The surface this binder covers has two main parts: a helix with a stripe of greasy side chains, and a patch where acidic residues surround a few hydrophobic ones. The target is the defective in cullin neddylation protein from Aphidomorpha, and the binder is a 75-residue, three-helix minibinder. All structures and binding changes here are computer predictions, not lab measurements.

Target sequence: MGNCFSCLRSKSTTRSVANNSDNEGLNNVLDKTIEGLDSNDLNPPVMALSNGAHSAPVVSSVGSDNCGSLRSSFTCTRLTNIRLNNFSVKSFHTRVQKLFDIYRDPVEDLILIDGIERLCCDLQMSPEEFRILILAWKCDAHQMCRFTRSEFFNGCQTLQVDSISLMKTKLSDVANDLNYNTEEFKSLYRFTFKFGLDNAVGQRILPVDTAIVLWKLVFNVHEPAILERWLNFLESQDNIRGIPKDTWNMFLNFAESVSNGDLSNYDDTEAWPSVFDDFVEYENDQANQNISDKGNGKKHGGVL

Starting binder: MTKEEEKEFNEEILFYRIRGLMAALQEADASEEDYEEMKKFLKEYKKQRKEGKVDIEKFRKQLREIVEKLKKKFK

At the start, binder helices 1 and 3 cover the target's stripe, from L26 to L37, while helices 1 and 2 meet the patch around target D246 and A271. Each round mutates the best design so far, the parent.

Round 1 tries D29Y, K46T and F74Q, which are predicted to make the binder far less potent. In the parent, K46 on helix 2 forms a salt bridge with target D277 and hydrogen-bonds to nearby backbone, F74 on helix 3 rests against target L26, and loop residue D29 only grazes the target. The variant cannot be placed reliably, but losing that charge and that ring plausibly costs the most.

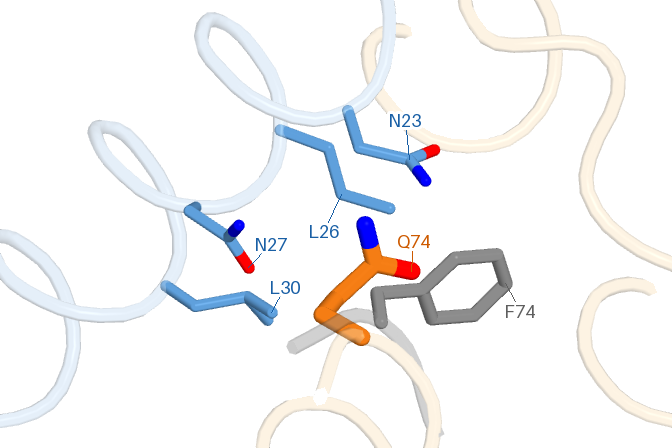
F74Q laid onto the parent's pose, with the old side chain gray, the new one orange, and target N23, L26, N27 and L30 blue. Each close-up shows one of several predicted models, with close polar atoms joined by dashes; a bond that most other predictions lack is treated as absent in the text.

With R17G, A24V and F74Y in round 2, modelled binding moves sharply downward. The parent's R17 and A24, both on helix 1, lie against target G36 and the L26/V29 pair respectively. With no trustworthy pose, the cause is a guess: glycine may loosen the helix, or the larger side chains may crowd target L26.

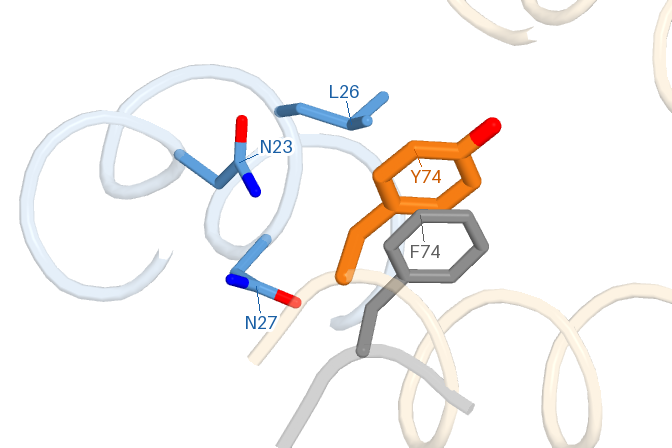
F74Y beside target N23, L26 and N27.

Round 3 brings Y16A, Q26K and R64K, which greatly destabilize the predicted complex. In the parent, Y16 contacts target D246, Q26 is peripheral, and R64 on helix 3 lies across target I34 and L37 while pairing with D38. Lysine keeps that charge but may not reproduce arginine's fit. The variant's placement is too uncertain to tell.

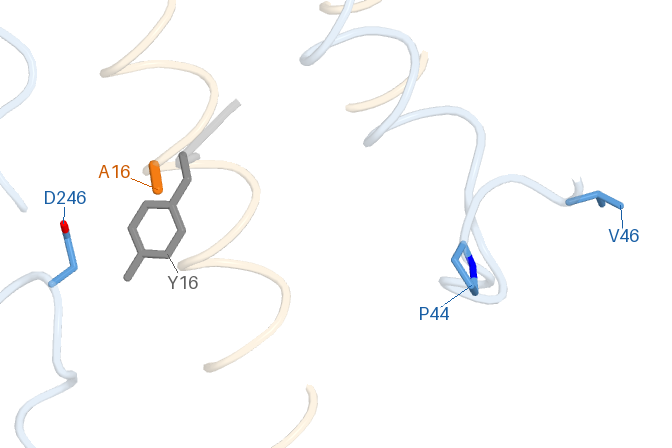
Y16A near target P44, V46 and D246.

In round 4, the F15L and L70N variant's computed affinity is lower than the parent's. F15 on helix 1 had nestled against target W272 and P273, and L70 on helix 3 against target L30. No dependable pose emerges, but aromatic rings pair well with proline and asparagine is a poor partner for leucine, so either mutation could hurt.

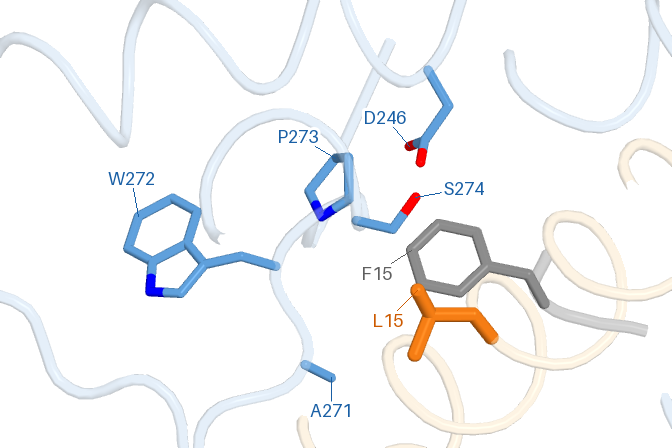
F15L with target A271, W272 and P273.

Round 5's L14E and R19A are expected to leave the binder much less potent. Both sit on helix 1, where L14 only brushes target L37 but R19 pairs with target D246, leans on M250 and hydrogen-bonds to the backbone of A271. Alanine can make neither polar bond, a likely reason for the drop, although the new contacts are unresolved.

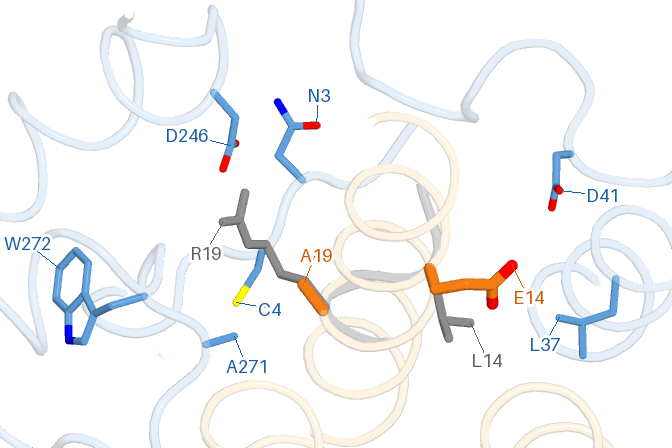
R19A and L14E laid onto the parent's pose, with target L37, D41, D246 and A271.

After M22Q in round 6, predicted binding moves upward. The helix 1 methionine had only skimmed target T269 and A271, and glutamine finds no lasting partner, so local contacts don't explain the gain. The whole binder shifts: its E8 reaches target P244 and its E11 hydrogen-bonds to target S274, while its Y16, Y35 and K50 lose contacts with the acidic patch. This variant becomes the parent.

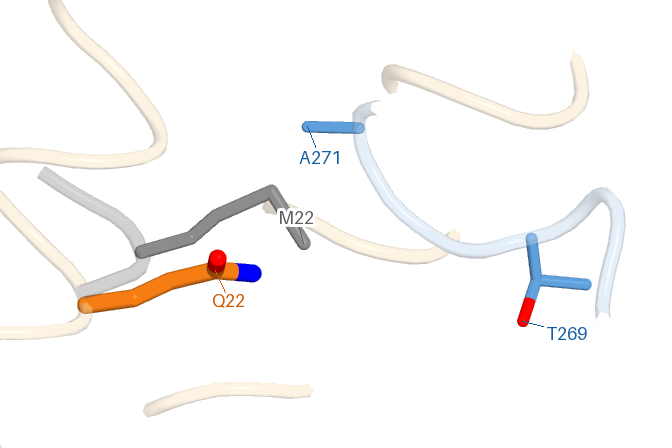
M22Q next to target T269 and A271.

Round 7 pairs E8I with I13M, and together they strongly stabilize the modelled complex. Near the start of helix 1, I8 keeps the contact with target P244 and adds I205, which binder F9 now touches too. Position 13 gives up its hold on target L42. Replacing a charge with a greasy side chain beside two nonpolar residues looks like the benefit, though neither mutation is tested alone. Both carry forward.

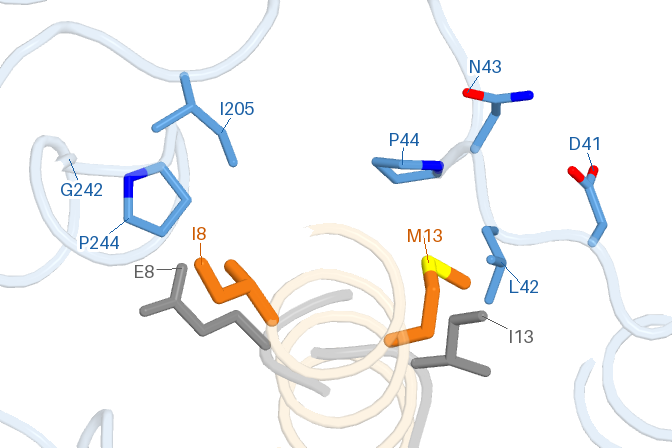
E8I and I13M with target L42, I205 and P244.

For round 8's G20N, A23I and R49Q, predicted affinity is far below the parent's. On helix 1, position 20 still only grazes target V29, and I23 gains a contact with target R9. On helix 2, Q49 hydrogen-bonds to target S274 but lacks arginine's salt bridge to D278. That lost charge may matter, as may binder F9 slipping off target R204 and I205.

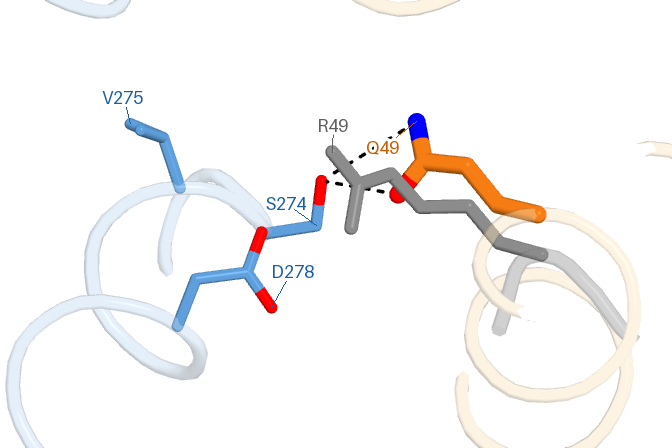
R49Q beside target S274, V275 and D278.

Round 9 introduces F9E, Q26K and R49M, which the model expects to cut potency sharply. E9 trades nonpolar contact with target R204 and I205 for a salt bridge to R204, and K26 loses a hydrogen bond to the backbone of target R9. M49 still touches target S274 but cannot pair with D278. Apparently the new salt bridge does not repay these losses.

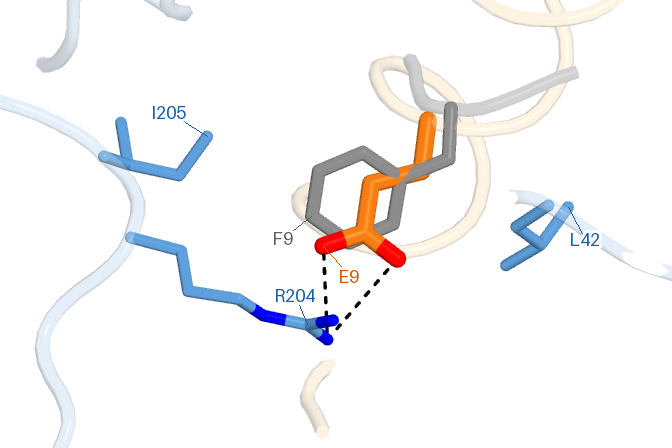
F9E among target L42, R204 and I205.

With E5L, A24W and K50R in round 10, computed binding falls steeply. In the parent, E5 touches target I205, K50 pairs with target E281, and A24 tucks against target L26 and V29. The variant has no reliable pose, but tryptophan may simply be too big there, which would fit the earlier drop involving A24V.

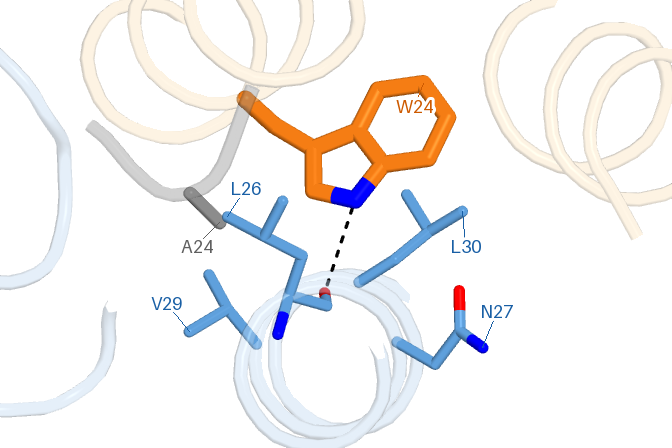
A24W facing target L26, N27, V29 and L30.

Round 11 tests A23I alone, and it leaves the predicted complex about as stable as before. Isoleucine reaches target L8 where alanine had no consistent partner, so an extra contact is not automatically a gain. The parent stays, and round 8's drop now looks more likely to involve its other mutations.

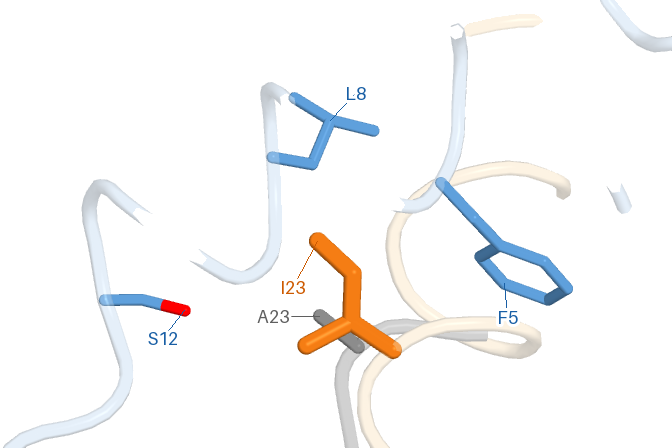
A23I near target F5, L8 and S12.

In round 12, the variant with F9L, A23I and R60K has higher modelled affinity than the parent. L9 holds on to target R204 and I205 and adds L42, while I23 has no persistent contact. K60 on helix 3 still touches target L37 and hydrogen-bonds to N40, though arginine's bond to the L37 backbone is gone. Elsewhere, binder Y16 engages target M47, and a like-charge encounter between binder E12 and target D246 eases. Leucine may suit its greasy neighbors better, but the credit belongs to the trio, and all three are kept.

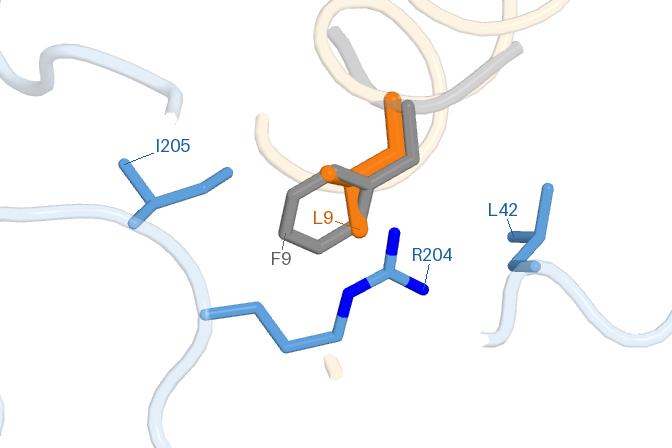
F9L among target L42, R204 and I205.

Round 13's N10Q and K50R are predicted to make the binder less potent. Position 10 on helix 1 still only brushes target L42, and position 50 on helix 2 keeps its salt bridge to target E281, so the mutated sites offer no clear explanation. Farther off, binder M1 leaves target L42, and binder Y16 loses its hydrogen bond to target M47.

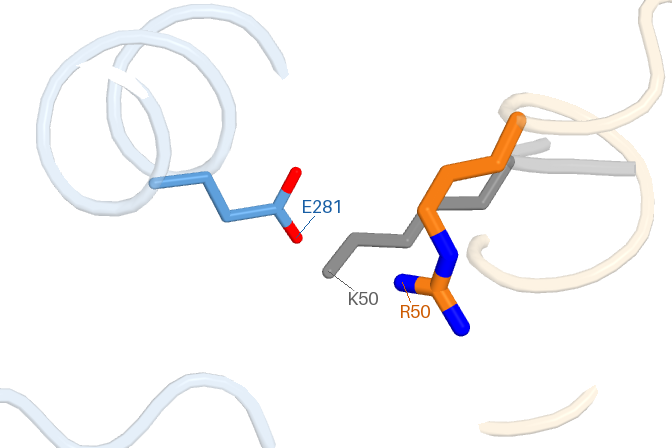
K50R opposite target E281.

After Y16A and G20N in round 14, modelled binding stays roughly level. A16 still touches target P45 but lets go of M47. One helical turn along, N20 picks up target M47 and hydrogen-bonds to the backbone of V46 and A48, where glycine made only glancing contacts. One mutation may offset the other, and the parent is retained.

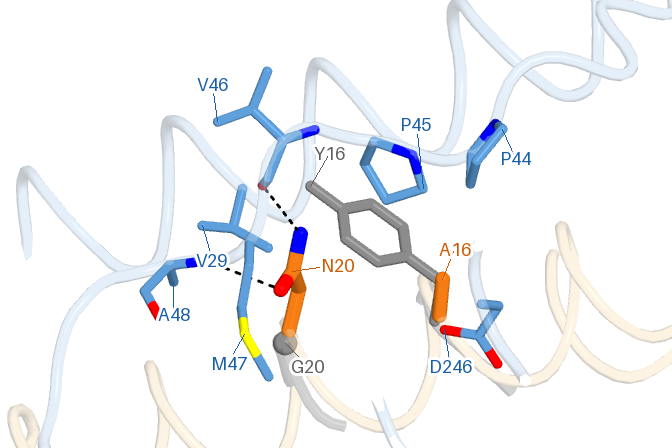
Y16A and G20N along target P45, V46, M47 and A48.

The best design is therefore the one from round 12. It carries E8I, F9L, I13M, M22Q, A23I and R60K, and is predicted to bind far better than the start, with a confidently modelled interface.

Final binder: MTKEEEKILNEEMLFYRIRGLQIALQEADASEEDYEEMKKFLKEYKKQRKEGKVDIEKFKKQLREIVEKLKKKFK

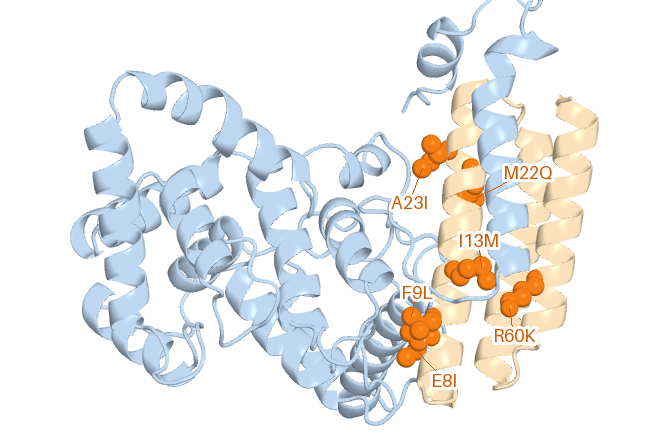
The final complex, with the target pale blue, the binder pale orange and the side chains that differ from the start as orange spheres.

So what does this target want? The predictions favor hydrophobic side chains at binder positions 8 and 9, facing target L42, I205 and P244. The favored design also keeps binder L21, L25, L63, V67, L70 and F74 along the target's greasy helix, a small alanine at 24, and the ring of F15 against target W272 and P273. At position 22, glutamine beats methionine, the only gain traced to a single mutation.

Against the target's acids, the predictions favor keeping positive charges: binder R19, K46, R49 and K50 pair with target D246, D277, D278 and E281 respectively. They argue against removing the charge at 19, 46 or 49, adding bulk at 24, or putting polar side chains at 9, 70 or 74, though each of those warnings comes from mutations made in combination.